The target is shikimate kinase from Acidobacteriota: MNDEQRVIEGDAPRGPVRRIVLTGFMGSGKSTVGPLVARKLGWRFVDVDDVIEAEAGMAIGAIFAERGEASFREHERATIARLAAEDGLVLSLGGGAIENPTTRELLREGAGTLLVHLEVSLATTLERCRGSEGTRPVLADAANLAARYERRLPLYRTAHVSIAVDALSPRKVAEAVVRAAGL

The starting design is a minibinder of 94 residues: GRILTPEEQEDRDLAEAFVLTAQFEWYMEIFPEQVEAIRLGGNGGPSPEEQRRIDAIRRRALEIRRLLRAVDQGKDFRLMPRIRELLAEVEALL

Predicted complex (target, then binder):
């Protein structure tokens, strides 16, 4: 339901782009592309997961274990909200951050924010995530990875722009991001 | 073959780093869920063996993330063999 989802596909960002937020599934290259974009623009690069870990004083795995997933997701939401108010910033989100509807609304509606989905195909993600032969069921569980991909893809696609990245080098992805921002 | 330009070599190295990053991100999606399942399934939390395994993965994950940042932001591609080694260790522990 459009009103309840507050997802407005095709809307342009509100005003000139003053910050870029990168989202996308694992293997999309957010943490590699982000610094390249920031360098091209003379902006800062910040990874949300790094900020959360620094503030917590522990790795995200430990945060989940000690505080639970719901508490981590609320910390993630709050951190994104704070960082998304800054100018001159390229911000990289964790793969699951897009699942929070408040976060999606904030990033879609925020003046000066360009939300960019780096879209990697499921096939490419599966290939990249199979690196070593699976010695445990979880590592070989392509169905689990595919289910996460299918759940998140429509959420990522609520971004202002999606850039297909499968065939592009990180440098070319960064160039496409800068072009999409009009900068 | 021809000799790659410095820019072409950098692009190739960054593409290889993508693969390592994707593997790490997958493990870090799975690991916290395993830990939470252990804690929710046991009245006293993980067994000593389970706790040692959890701690071993946590230590390696912290180091992998630090090294990946050095590769991604600092272009220190000499670190990639060490990242591969740590990822294999995490995989074995998962």
């Amino acid at each position: 339901m459009n009103d309840e989802q507050r997802v407005i596909e095709g809307d342009a960002p509100r005003g000139p782009v003053r910050r870029i937020v990168l989202t996308g599934f694992m293997g999309s290259g957010k943490s590699t592309v982000g610094p390249l974009v920031a360098r091209k623009l003379g902006w800062r690069f910040v990874d949300v997961d790094d900020v959360i870990e620094a503030e917590a004083g522990m790795a995200i795995g430990a945060i989940f274990a000690e505080r639970g997933e719901a508490s981590f997701r609320e910390h993630e939401r709050a951190t994104i909200a704070r960082l998304a108010a800054e100018d001159g910033l390229v911000l990289s989100l964790g793969g699951g951050a897009i699942e929070n509807p408040t976060t999606r609304e904030l990033l879609r509606e925020g003046a000066g924010t360009l939300l960019v989905h780096l879209e990697v195909s499921l096939a490419t993600t599966l290939e990249r995530c199979r690196g070593s032969e699976g010695t445990r069921p979880v590592l070989a569980d392509a169905a689990n990875l595919a289910a996460r991909y299918e759940r998140r893809l429509p959420l990522y696609r609520t971004a202002h722009v999606s850039i297909a990245v499968d065939a592009l080098s990180p440098r070319k992805v960064a160039e496409a991001v800068v072009r999409a921002a009009g900068l | 073959g021809r000799i790659l330009t410095p820019e072409e070599q950098e692009d190739r190295d960054l593409a290889e780093a993508f693969v390592l990053t994707a593997q790490f991100e997958w493990y870090m999606e799975i690991f916290p869920e395993q830990v939470e399942a252990i804690r929710l399934g046991g009245n006293g939390g993980p067994s000593p063996e389970e706790q040692r395994r959890i701690d071993a993965i946590r230590r390696r994950a912290l180091e992998i993330r630090r090294l990946l940042r050095a590769v991604d932001q600092g272009k220190d591609f000499r670190l990639m063999p060490r990242i591969r080694e740590l990822l294999a260790e995490v995989e074995a522990l998962l």

The binder meets the kinase mainly through its first two helices. Helix 1 lies along the target loop around M26 and G29 and reaches the target's R148, R152 and R171. Helix 2 faces the target's S31, T32 and P35, its acidic D50 and E53, and its A59 and A62. Every structure and binding effect described here is predicted by computation, not measured. Each mutant is made from, and compared with, the best design so far, called the incumbent, and all edits are in the binder.

Binder Q23, in helix 1, rests against target C129. How does Q23V fare?

Prediction: The mutant ranks lower, and the starting design remains the incumbent. Valine still meets C129, but packing is lost between binder W26 and target N144, and between binder R65 and target E53. The short, branched side chain may alter how the binder sits.

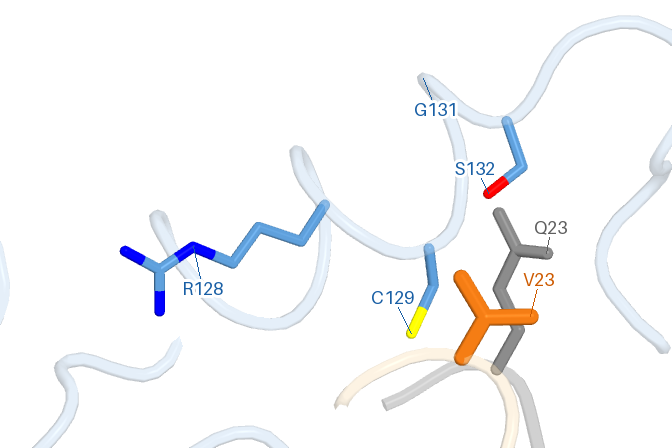
Q23V is shown with the old side chain gray, the new one orange, and target R128, C129, G131 and S132 blue. Here and below, any dashes link polar atoms that lie close in one sampled model; the text follows the consensus of the predictions, so the two can differ.

Binder I30, in helix 1, only grazes target N144 and R148. What does I30Q do?

Prediction: It is predicted to diminish binding and is dropped. Glutamine finds no lasting target partner, and binder W26 leaves target N144, although other contacts form, including binder E29 against target R148. Isoleucine may support its neighbours, but the contacts give no clear explanation.

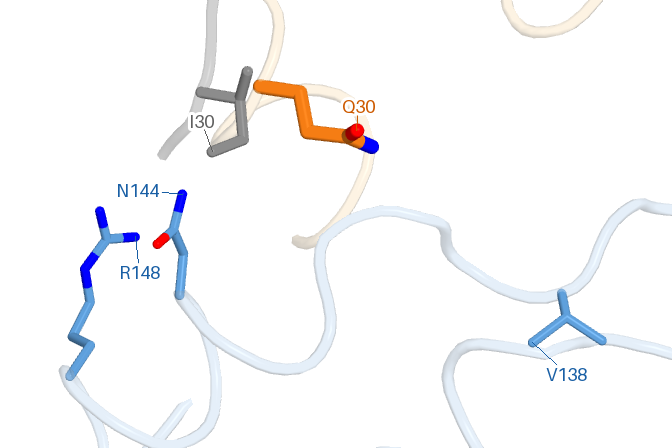
I30Q is shown with target V138, N144 and R148.

In helix 2, binder R58 leans on target A62. What follows from R58N?

Prediction: The mutant scores far above the starting design and becomes the incumbent. Asparagine fits against target A59, G61 and A62. On helix 1, binder V35 gains target F64, while binder E36 meets target E69 and hydrogen-bonds to its backbone. A compact side chain probably lets both helices settle against this stretch of small target residues. Binder W26 parts from target N144 here too, so that loss need not lower a ranking.

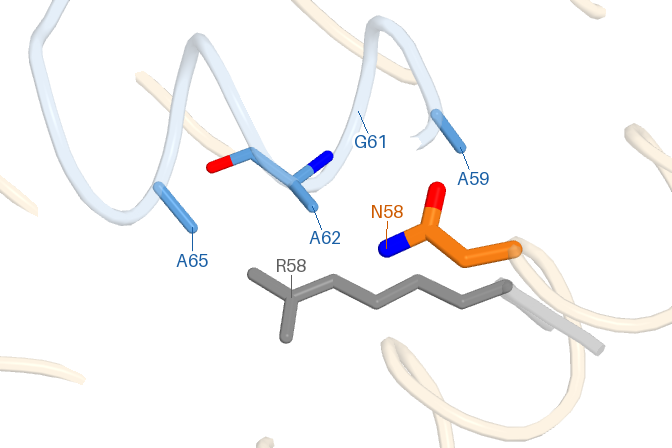
R58N appears beside target A59, G61, A62 and A65.

Binder A22, in helix 1, touches target R128. Where does A22V rank?

Prediction: It ranks about level with the incumbent, so alanine stays. Valine reaches target G27, R128 and C129. Binder W26 gains contacts with target F25 and T125, while binder D72 loses its packing against target T32. There seems to be room for a little more bulk, but no net reward.

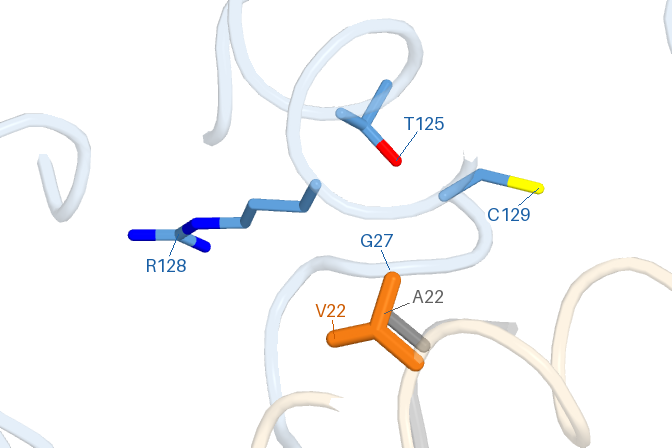
A22V is drawn with target G27, T125, R128 and C129.

Binder E25, in helix 1, hydrogen-bonds to the backbone of target G27. What is the effect of E25F?

Prediction: The calculation disfavors it, and glutamate is kept. Phenylalanine lies against target S31 without the hydrogen bond. Binder R69 loses its salt bridge to target D47, and binder D11 its packing against target R171. A large nonpolar ring is probably a poor match for a loop whose backbone NH groups can accommodate a negative charge.

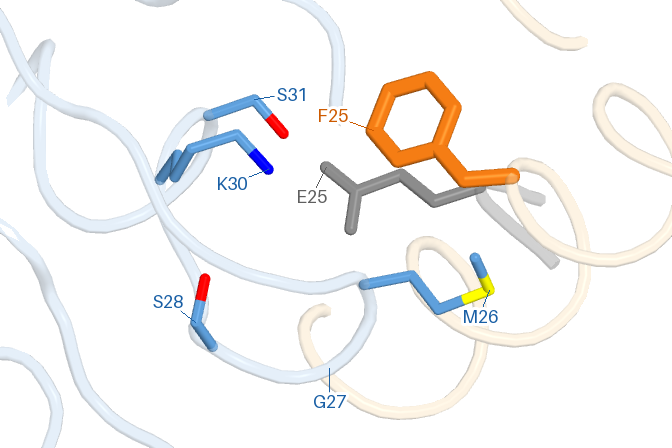
E25F is shown with target M26, G27, S28, K30 and S31.

Binder R65, in helix 2, forms salt bridges with target D50 and E53 and lies against the latter. How does R65M compare?

Prediction: This mutant scores below the incumbent and is set aside. Methionine only brushes the acids, and binder Q73 loses its contacts with target R39 and F45. The likely cost is the missing positive charge, since methionine offers length and flexibility but cannot form a salt bridge.

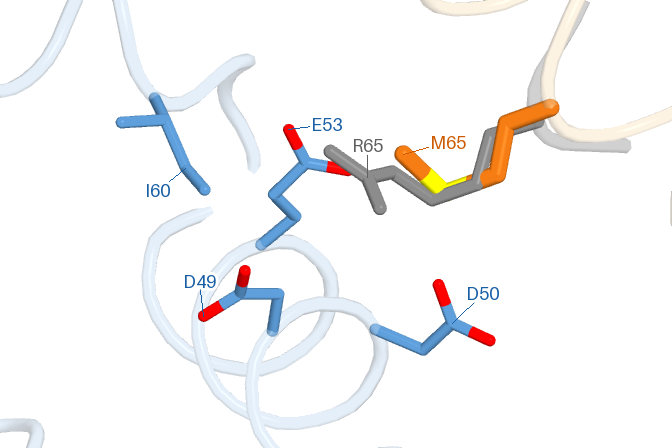
R65M appears with target D49, D50, E53 and I60.

Binder D72, in helix 2, touches target T32 and hydrogen-bonds to it. What happens with D72N?

Prediction: The edit is predicted to boost binding and joins R58N in the incumbent. Asparagine keeps the T32 contacts and adds packing against target S31, though some contacts elsewhere lapse, including the salt bridge from binder R65 to target D50. A neutral amide may be easier to shield from water than a carboxylate while still supplying the hydrogen bond.

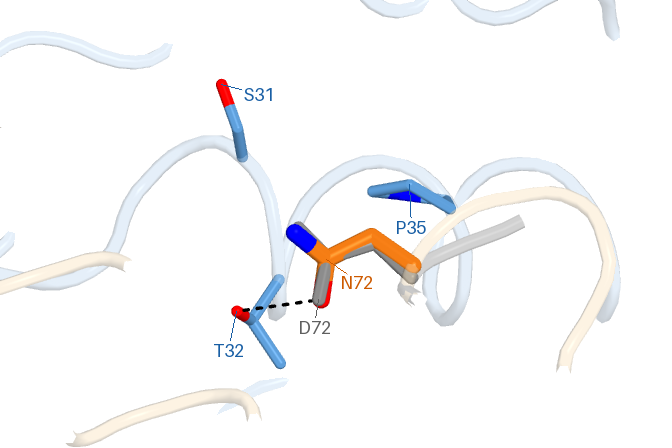
D72N is drawn beside target S31, T32 and P35.

Binder R65 now lies against target D50 and E53, with a salt bridge to E53. What does R65L bring?

Prediction: The mutant ranks far lower, so arginine remains. Leucine scarcely reaches either acid. As with methionine, the result suggests that this acidic patch needs a positive partner. Leucine's shorter, branched shape may add to the penalty, although the two edits are judged against different incumbents.

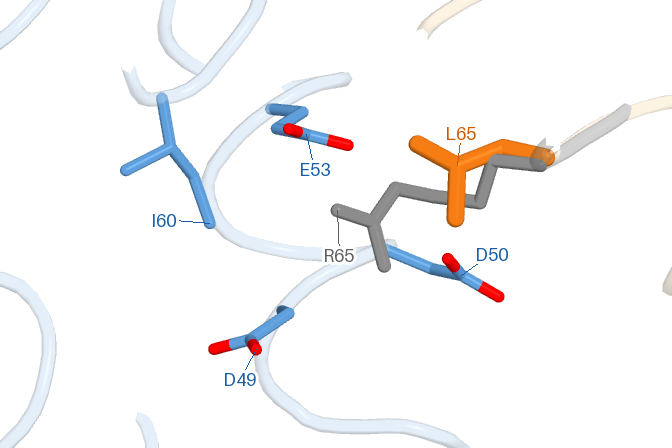
R65L is shown with target D49, D50, E53 and I60.

Binder Q73, in helix 2, sits against target P35 and F45, and its backbone hydrogen-bonds to target R39. How does Q73W rank?

Prediction: It roughly ties with the incumbent and is not adopted. Tryptophan preserves those contacts and adds packing against target R39, while binder R65 regains its salt bridge to target D50. More contact evidently does not guarantee a higher rank.

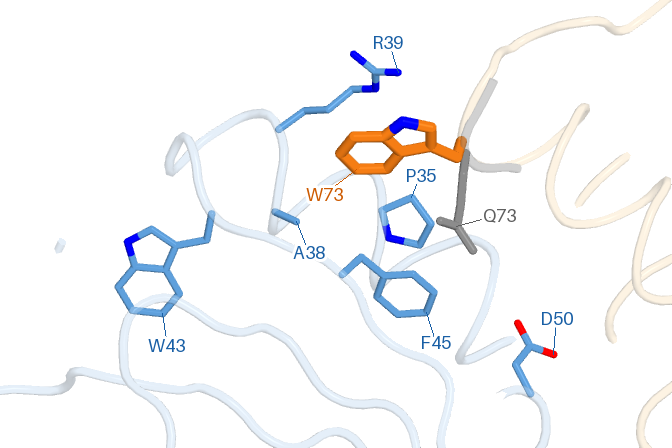
Q73W appears among target P35, A38, R39, W43 and F45.

With binder Q73 still against target P35 and F45, what comes of Q73I?

Prediction: The ranking is essentially unchanged, and glutamine stays. Isoleucine keeps the same packing and backbone hydrogen bond, and binder R65 again pairs with target D50. The position seems tolerant, perhaps because an amide, an aromatic and an aliphatic side chain can all cover this surface, and the hydrogen bond needs only the main chain.

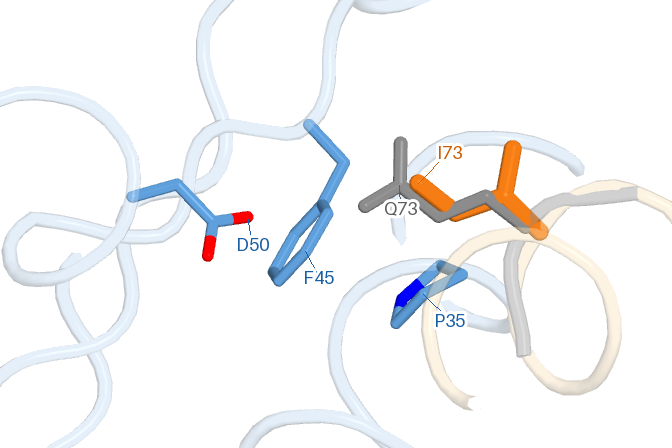
Q73I is drawn with target P35, F45 and D50.

Binder E33, in helix 1, forms a salt bridge with target R148 but lies near the like-charged target E69. What does the charge reversal E33R do?

Prediction: The calculation has no real preference, so the incumbent stands. Arginine pairs with target E69 and rests against target R148, but brings its charge close to the target's R73, R148 and R152. On this surface of mixed charge, either sign meets both attraction and repulsion, and the exchange probably evens out.

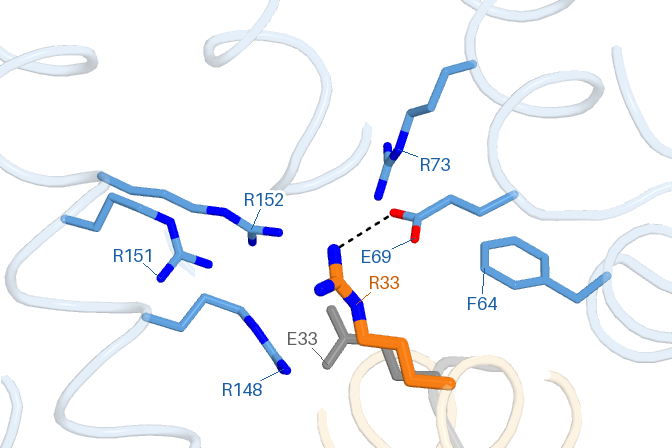
E33R is shown with target E69, R73, R148 and R152.

Binder K75, in a loop, holds its positive charge near that of target R39. How does K75T fare?

Prediction: Predicted binding is much the same, and lysine is retained. Threonine removes the like-charge pairing and makes only glancing contact with target R39. Any repulsion may be weak to begin with, as flexible charged side chains can move apart and be screened by water.

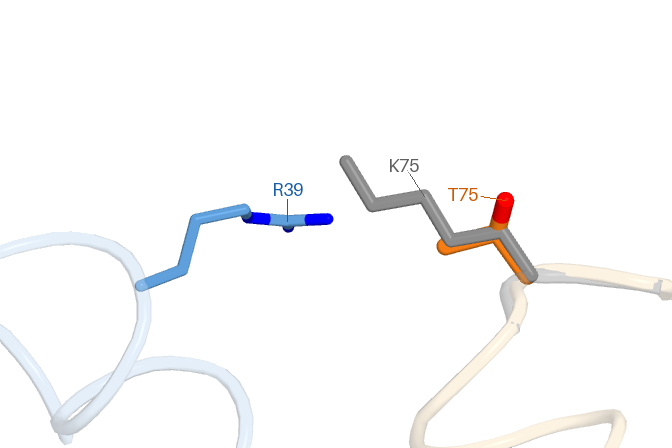
K75T appears next to target R39.

Binder T21, in helix 1, hydrogen-bonds to target T32. What is the outcome of T21S?

Prediction: The mutant scores on a par with the incumbent and is not carried forward. Serine makes the same hydrogen bond, which suggests that threonine's methyl group adds little. Both residues have a hydroxyl, so the comparison does not test the value of the bond itself.

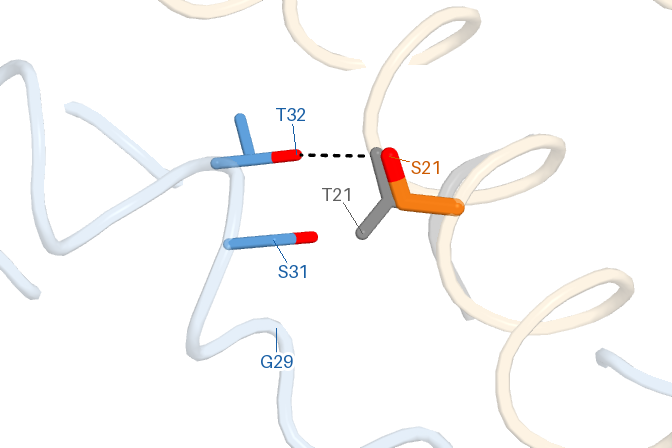
T21S is drawn with target G29, S31 and T32.

In the incumbent, binder E25 touches target M26, hydrogen-bonds to the backbone of target G27 and forms a salt bridge with target K30. Where does E25D land?

Prediction: It ranks about the same, leaving glutamate in place. Aspartate only skims target M26 and G27. Elsewhere, binder Q23 gains a hydrogen bond to the backbone of target R130, and binder E91 a salt bridge to target R136, which may compensate. Set beside E25F, this suggests that negative charge or modest size matters more here than glutamate's exact contacts.

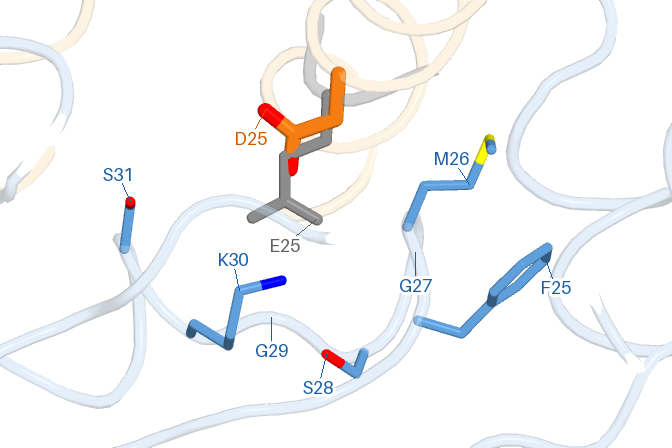
E25D is shown along the target stretch from F25 to S31.

Binder E36, in helix 1, lies against target G68 and E69 and hydrogen-bonds to the backbone of E69, despite their like charges. What does E36N change?

Prediction: The edit is neither favored nor disfavored, and the incumbent stays. Asparagine makes only faint contact with target F64 and E69, and binder R39 comes away from target A65. Relief from charge repulsion may offset the lost contacts.

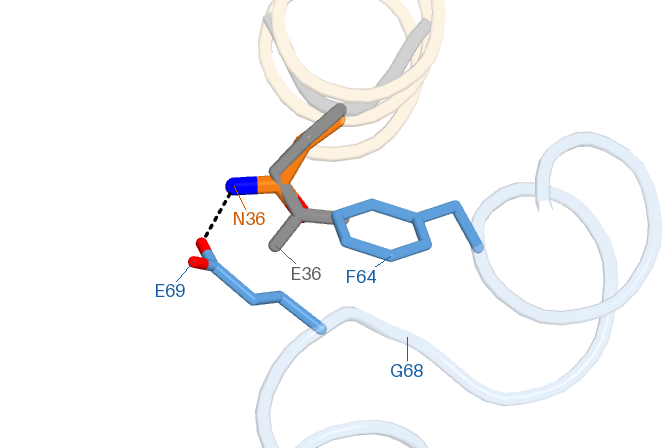
E36N appears with target F64, G68 and E69.

Binder A22 rests against target G27 in the incumbent. How does A22T compare?

Prediction: The two score about equally, and alanine is kept. Threonine touches target R128 as well as G27. Like valine, it seems to fit without adding anything decisive, so small side chains appear interchangeable here, whether polar or not.

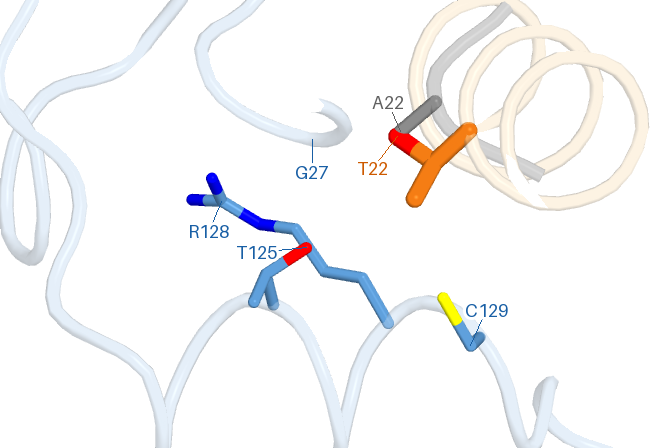
A22T is drawn beside target G27, T125, R128 and C129.

Binder F18, in helix 1, spreads across target S28, G29, T32, R128 and P170. What results from F18V?

Prediction: The mutant ranks higher and becomes the incumbent. Valine keeps target G29, T32 and R128 but gives up S28 and P170. Binder L14 now reaches target T32, and binder Q23 meets target C129 and hydrogen-bonds to the backbone of target R130. The smaller side chain may let helix 1 seat more comfortably, so that its neighbours gain more than this position loses.

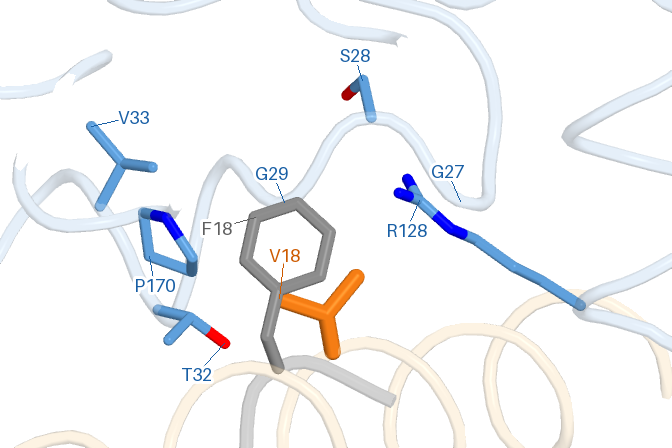
F18V is shown with target S28, G29, T32, R128 and P170.

The best design overall carries F18V, R58N and D72N, and ranks far higher than the start, with a confidently predicted interface. Its sequence is: GRILTPEEQEDRDLAEAVVLTAQFEWYMEIFPEQVEAIRLGGNGGPSPEEQRRIDAINRRALEIRRLLRAVNQGKDFRLMPRIRELLAEVEALL

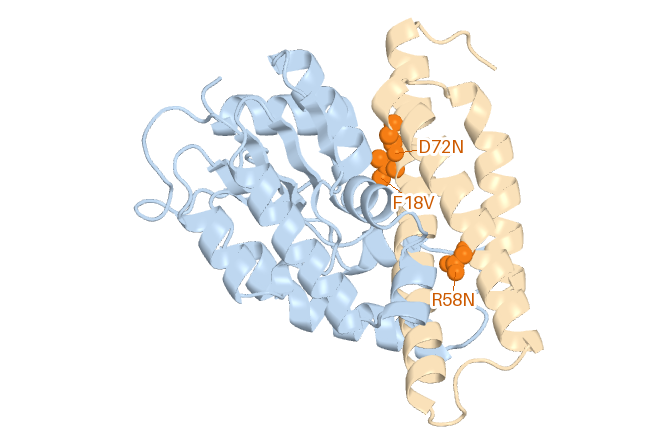
The whole final complex shows the target in pale blue and the binder in pale orange, with side chains that differ from the start as orange spheres.

The predictions favor a binder that fits closely against the target's small residues and supplies a positive charge to its acidic patch. On helix 2, they prefer compact asparagine to arginine at binder position 58, facing target A59, G61 and A62. They prefer a neutral hydrogen-bonding amide to an acid at position 72, beside target S31 and T32. Position 65 does best with arginine, reaching target D50 and E53.

On helix 1, the calculation favors a modest hydrophobic side chain at binder position 18, glutamine over valine at 23, an acid of either length at 25, and isoleucine over glutamine at 30. The modelled interface also rests on binder W26 against target M26 and L145, binder E29 paired with target R148 and R152, and binder R69 paired with target D50, although no mutant tests these directly.

Binder positions 21, 22, 33, 36, 73 and 75 accept the substitutions tried with little change in predicted binding, so adding a contact or removing a like-charge pair is not enough by itself. What the predictions chiefly disfavor is a nonpolar residue at 65, an aromatic ring at 18 or 25 beside the target's glycine-rich loop, and a long, charged side chain at 58.